# Working through a minibinder's interface with a bacterial HIT domain-containing protein

The target, a bacterial HIT domain-containing protein: MRNQGCLFCKIVEGSEPSVKVTETKEFLVIKNKFPKAPIHVLVLDKKHREKTDTMEGKYSKECYWDKMMAAVYEAIKHLGLDKTGYKMINNGAGYHHFDHQHVHIMGGSKVEPGGPS

The starting binder, 74 residues long: MPRKFTFERARRIFGDGDPEAQRLLEEFRELLRRIREAFGGRAVLEFADAPNMRARLRQMRRMLRSFLRPLLAQ

The two are predicted to dock like this:
Amino acid sequence: MRNQGCLFCKIVEGSEPSVKVTETKEFLVIKNKFPKAPIHVLVLDKKHREKTDTMEGKYSKECYWDKMMAAVYEAIKHLGLDKTGYKMINNGAGYHHFDHQHVHIMGGSKVEPGGPS
Amino acid sequence: MPRKFTFERARRIFGDGDPEAQRLLEEFRELLRRIREAFGGRAVLEFADAPNMRARLRQMRRMLRSFLRPLLAQ
């Protein structure tokens, strides 16, 4: 089910502009509009599933992380980042972040994207 | 700004009196090591710190197991 007020839902349905990089059946990979590295993409859930639910196991029966991490891995390979290096970030909910489940992938730099952890 | 997950903070939260949580932390550390090794040390995986750390550690472990599975099938 899509959420009418969610920016990522609007991107998935096509009512908000984005630049598509690749996708799987259930996940969409887009360019970040405000990149923090030479390559900065977001792996978005095509459904509005929220981080509080995904990180507490609500969708475990659907093999959620198997599907999402496969999409993350394919995005990394598609971008050549498996050879050059990357940072993957799964941010928490409730800190002025979008609750719609997504993962950041950054790379394309000789230094760690976004600085050292 | 959300805090990053760290092993030091997680150990303080659980302490020595929670052996299941300590086992989860060690498994999580080992999965991270294996993923980094598979990518020649050029992979950084970052997670936000949050309340309800035990439930989140189980899901973080699942995420890493899922990520590692295709690498081991090669």

The site combines a target strand, Tyr86 to Asn91, with a helical surface bearing Met55, Trp65, Asp66, Met69 and Tyr73. The binder pairs its own strand with the first and lays its third helix across the second. All structures and binding changes here are computed rather than measured. Each trial mutates the current lead, which at first is the starting binder.

## Trial 1: Pro51Ile

Problem: What does Pro51Ile do to the predicted strength of the complex?

Solution: It weakens it greatly. Binder Pro51 sits in a loop with no lasting target contact, yet the isoleucine variant cannot be placed reliably. Contacts do not explain this; perhaps proline's rigid ring shapes the loop.

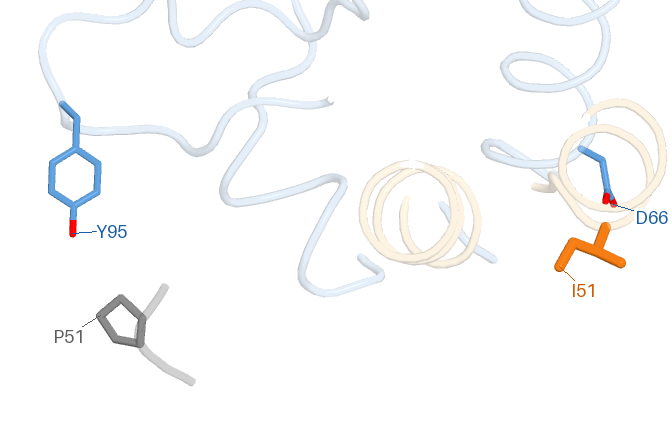
Pro51Ile laid onto the earlier pose, with the old side chain gray, the new one orange, and target Asp66 and Tyr95 blue. Each close-up shows one of several predicted models, with close polar atoms joined by dashes; the text follows the consensus of the predictions, so the two can differ.

## Trial 2: Gln59Glu

Problem: Does the Gln59Glu variant retain less predicted affinity than the current lead?

Solution: No, it retains about the same, and the lead is unchanged. In the binder's third helix, either residue touches target Met55 and Gly57 and hydrogen-bonds to Trp65. Glutamate adds a bond to target Ser60 while binder Asn52 loses one to target Glu56, possibly an even trade.

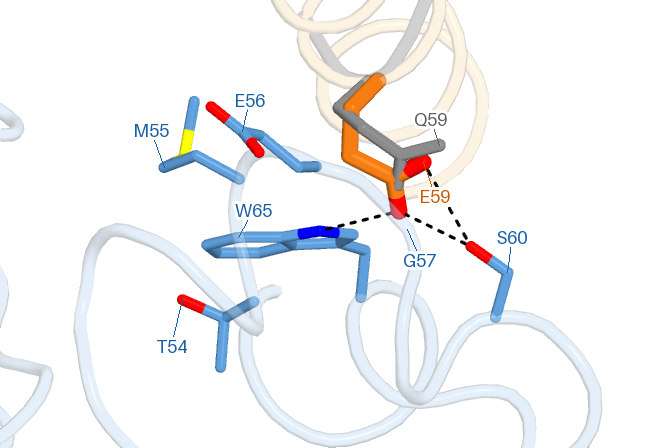
Gln59Glu with target Met55, Glu56, Ser60 and Trp65.

## Trial 3: Ala48Thr

Problem: In what direction, if any, would Ala48Thr move predicted binding?

Solution: Upward, so the mutation is kept. This binder strand position preserves its backbone hydrogen bond with target Asn90. Alanine merely rests against target Asn91, whereas threonine hydrogen-bonds to it, so the new hydroxyl may secure this end of the strand.

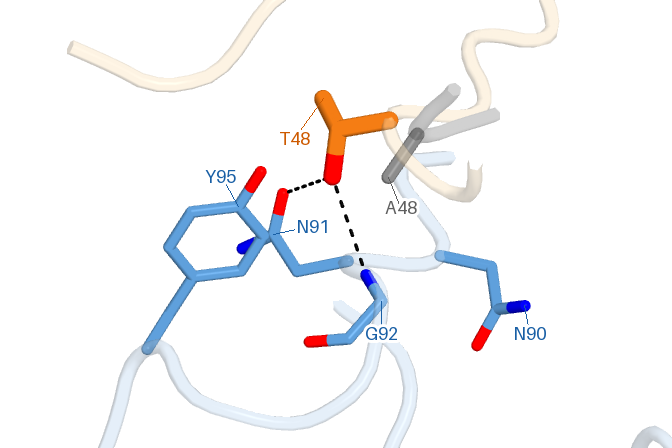
Ala48Thr with target Asn90, Asn91 and Gly92.

## Trial 4: Gln59Glu

Problem: Say what Gln59Glu does to the modelled interaction with binder Thr48 in place.

Solution: It loosens the interaction. Glutamate keeps glutamine's partners, but other contacts lapse, including binder Phe67 with target Val72 and binder Pro70 with target Tyr73. A negative charge beside target Glu56 may be unfavorable.

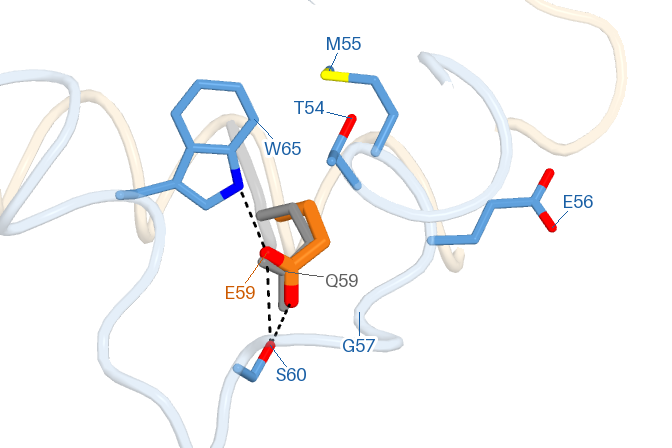
Gln59Glu with target Met55, Glu56, Gly57 and Trp65.

## Trial 5: Glu46Pro

Problem: What does Glu46Pro do to the computed strength of the complex?

Solution: It weakens it severely, leaving no dependable bound arrangement. In the binder's strand, Glu46 forms a salt bridge with target Lys87 and backbone hydrogen bonds with Met88 and Asn90. Proline lacks both the charge and a backbone amide hydrogen, so it probably disrupts the pairing.

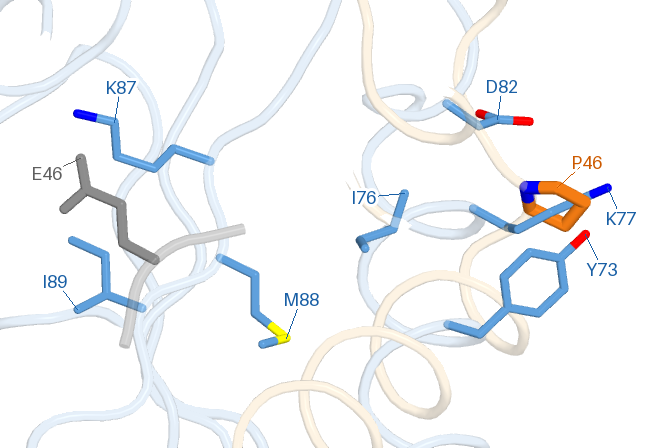
Glu46Pro laid onto the earlier pose, with target Lys87, Met88 and Ile89.

## Trial 6: Arg42Met

Problem: Is the Arg42Met variant expected to retain less affinity than the current lead?

Solution: Yes, far less. Arg42, in the loop entering the binder's strand, shares a backbone hydrogen bond with target Tyr86. Methionine loses it and leans on target Lys83. Any residue has a backbone, so the loss suggests that the loop shifts.

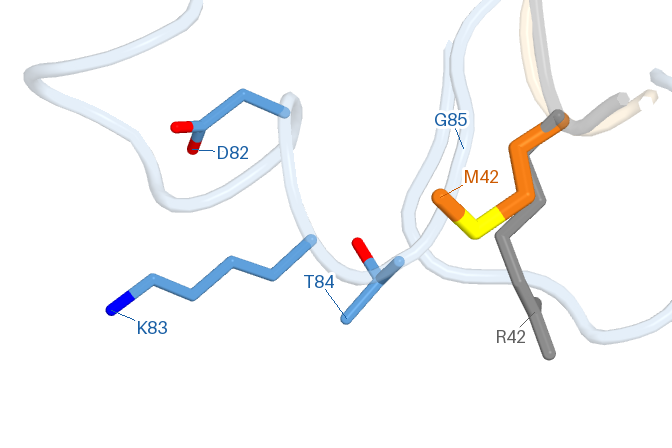
Arg42Met with target Asp82, Lys83 and Gly85.

## Trial 7: Met60Tyr

Problem: Which way, if any, would Met60Tyr move computed binding?

Solution: Downward. Met60, in the binder's third helix, only grazes target Met55. Tyrosine packs against it, but binder Glu46 loses its salt bridge with target Lys87. Accommodating the bulky ring may disturb the fit elsewhere.

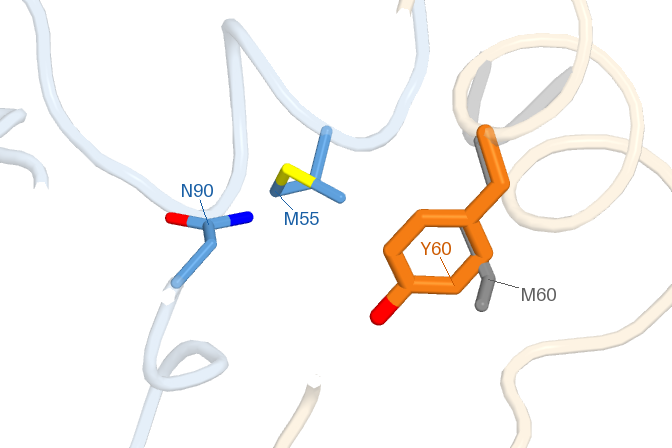
Met60Tyr with target Met55 and Asn90.

## Trial 8: Met1Gln and Arg62Ala

Problem: Say what Met1Gln and Arg62Ala together do to the predicted interaction.

Solution: They tighten it, and both carry forward. At the binder's tip, Gln1 brushes target Tyr95, where methionine had no stable contact. In the third helix, Ala62 gives up arginine's salt bridge with target Asp66 and most of its contact with Trp65, which binder Ser66 now touches. That bridge seems dispensable, but neither mutation can be credited alone.

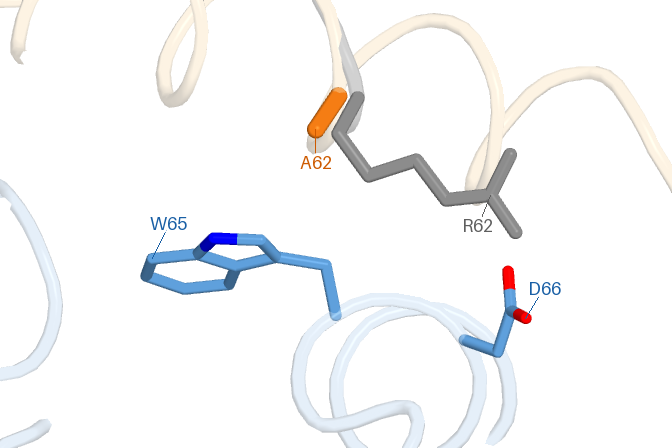
Arg62Ala with target Trp65 and Asp66.

## Trial 9: Met63Tyr

Problem: What does Met63Tyr do to the modelled strength of the complex?

Solution: It weakens it sharply, and the binder's placement becomes uncertain. From the third helix, binder Met63 nestles among target Met55, Trp65, Met69 and Asn90. This largely nonpolar pocket probably cannot accommodate a rigid, hydroxyl-tipped ring.

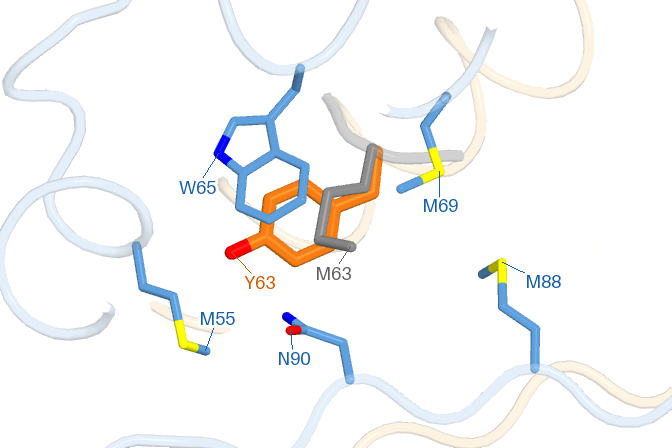
Met63Tyr with target Met55, Trp65, Met69 and Asn90.

## Trial 10: Gln59Glu

Problem: With binder Gln1 and Ala62 present, does the Gln59Glu variant retain less predicted affinity than the current lead?

Solution: Yes, it retains less. Both side chains touch target Met55, Glu56 and Gly57 and hydrogen-bond to Trp65. The contacts leave the decline unexplained, though repulsion from target Glu56 remains plausible.

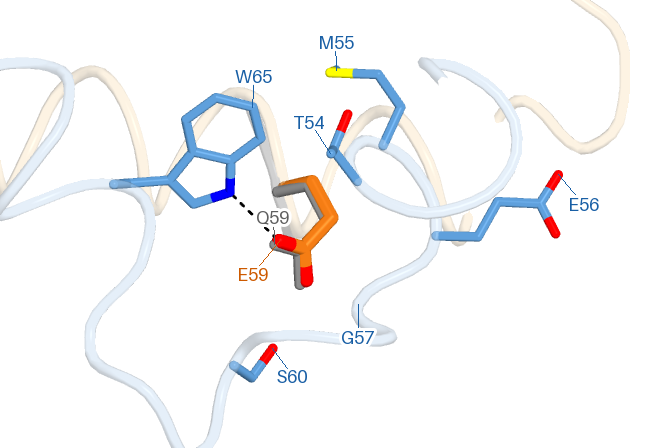
Gln59Glu with target Met55, Glu56, Gly57 and Trp65.

## Trial 11: Phe47Leu and Met63Phe

Problem: In what direction, if any, would Phe47Leu with Met63Phe move predicted binding?

Solution: Steeply downward, with no trustworthy docking. In the lead, binder Phe47 lies against target Met88 and Asn90 from the strand, while binder Met63 fills the adjoining pocket. Moving the aromatic ring from strand to helix may spoil this packing, but the mutations' effects cannot be separated.

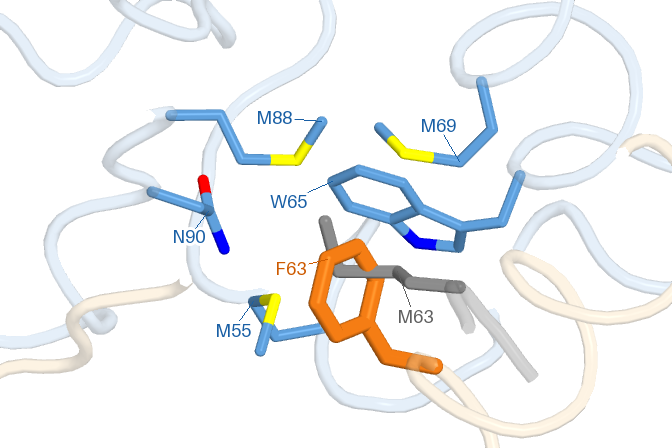
Met63Phe with target Trp65, Met69, Met88 and Asn90.

## Trial 12: Pro70Ile

Problem: Say what Pro70Ile does to the computed interaction.

Solution: It tightens the interaction and joins the lead. Pro70, late in the binder's third helix, has no consistent target contact at this stage. Isoleucine reaches target Met69, Ala70 and Tyr73, and binder Gln74 gains a hydrogen bond to that tyrosine. Added nonpolar packing and a more regular helix may both contribute.

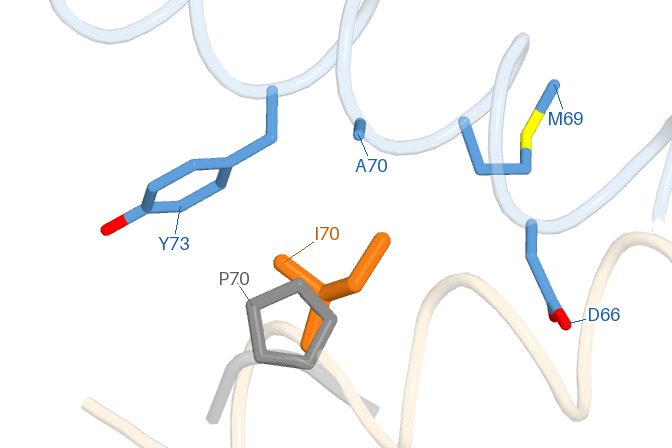
Pro70Ile with target Met69, Ala70 and Tyr73.

## Trial 13: Ser66Ala

Problem: What does Ser66Ala do to the predicted strength of the complex?

Solution: It strengthens it, so alanine stays. This third-helix binder position surrenders its hydrogen bonds to target Asp66 but still sits against Trp65, Asp66 and Met69. Alanine favors helices and has no hydroxyl to strip of water, which may outweigh the lost bonds.

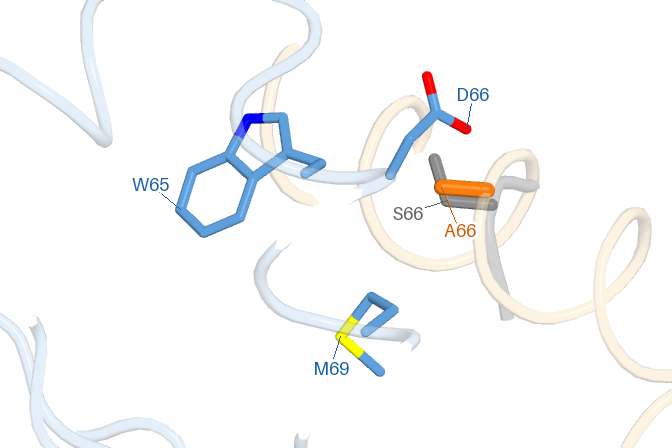
Ser66Ala with target Trp65, Asp66 and Met69.

## Trial 14: Gln59Glu

Problem: With binder Ile70 and Ala66 present, does the Gln59Glu variant retain less predicted affinity than the current lead?

Solution: No, it holds more and becomes the lead. Unlike glutamine, glutamate here leaves target Glu56 and Gly57, hydrogen-bonding to Thr54 and the Met55 backbone while lying against Met55 and Trp65. Binder Thr48 also regains its bond to target Asn91. The intervening helix mutations may allow a geometry that glutamate could not reach before.

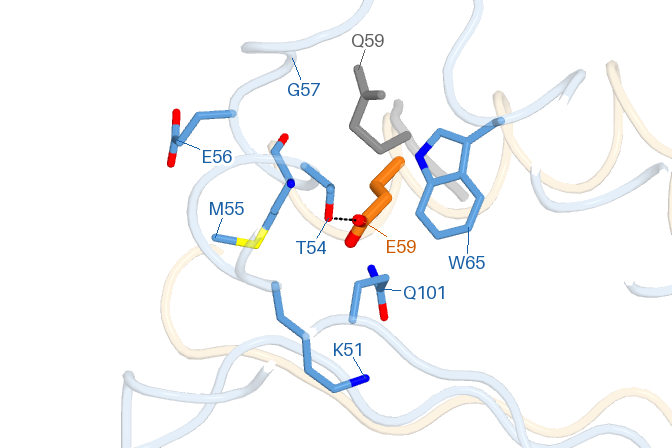
Gln59Glu with target Thr54, Met55, Glu56 and Trp65.

## Trial 15: Met63Leu

Problem: Which way, if any, would Met63Leu move modelled binding?

Solution: Far downward. Leucine keeps methionine's contacts with target Trp65 and Met69 but misses Asn90, and binder Thr48 loses its bond to target Asn91. Since aromatic replacements also fare badly, the pocket seems to suit a long, flexible, unbranched side chain.

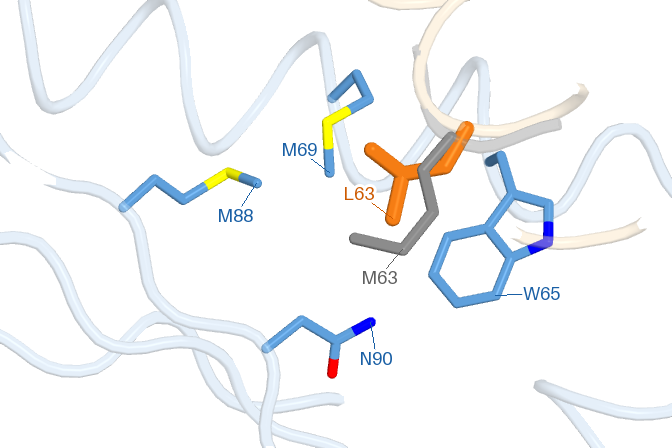
Met63Leu with target Trp65, Met69 and Asn90.

## Trial 16: Ala43Ile

Problem: Say what Ala43Ile does to the predicted interaction.

Solution: It loosens it. At the start of the binder's strand, either residue touches target Tyr86, but with isoleucine, binder Arg42 loses its hydrogen bond to the target Lys83 backbone. The extra bulk may displace the neighboring loop.

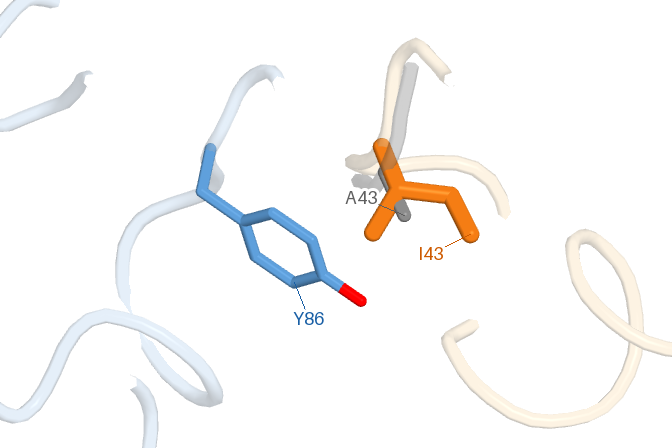
Ala43Ile with target Tyr86.

## What this target wants from a binder

The best design comes from trial 14 and combines Met1Gln, Ala48Thr, Gln59Glu, Arg62Ala, Ser66Ala and Pro70Ile. Its predicted binding is far better than the starting binder's, and its interface is modelled with confidence.

Its sequence: QPRKFTFERARRIFGDGDPEAQRLLEEFRELLRRIREAFGGRAVLEFTDAPNMRARLREMRAMLRAFLRILLAQ

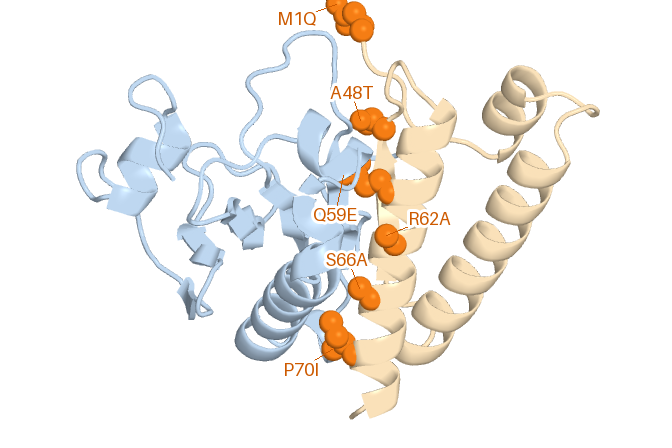
The whole final complex, target pale blue and binder pale orange, with side chains that differ from the start as orange spheres.

The predictions favor unbroken backbone pairing from binder Arg42 to Thr48 along target Tyr86 to Asn90. Within that binder stretch, they favor arginine at 42, a small residue at 43, glutamate at 46 facing target Lys87, and threonine at 48 to bond with target Asn91. Binder Phe47 packs here too, though it is never tested alone.

On the binder's third helix, they favor flexible methionine at 63, small alanine at 66 and nonpolar isoleucine at 70, together covering target Trp65, Met69 and Tyr73. Glutamate at binder position 59 helps only in the setting where it reaches target Thr54 and the Met55 backbone.

They disfavor proline at binder position 46, rings or branching at 63, added bulk at 43 or 60, and exchanging the loop's Pro51 for isoleucine.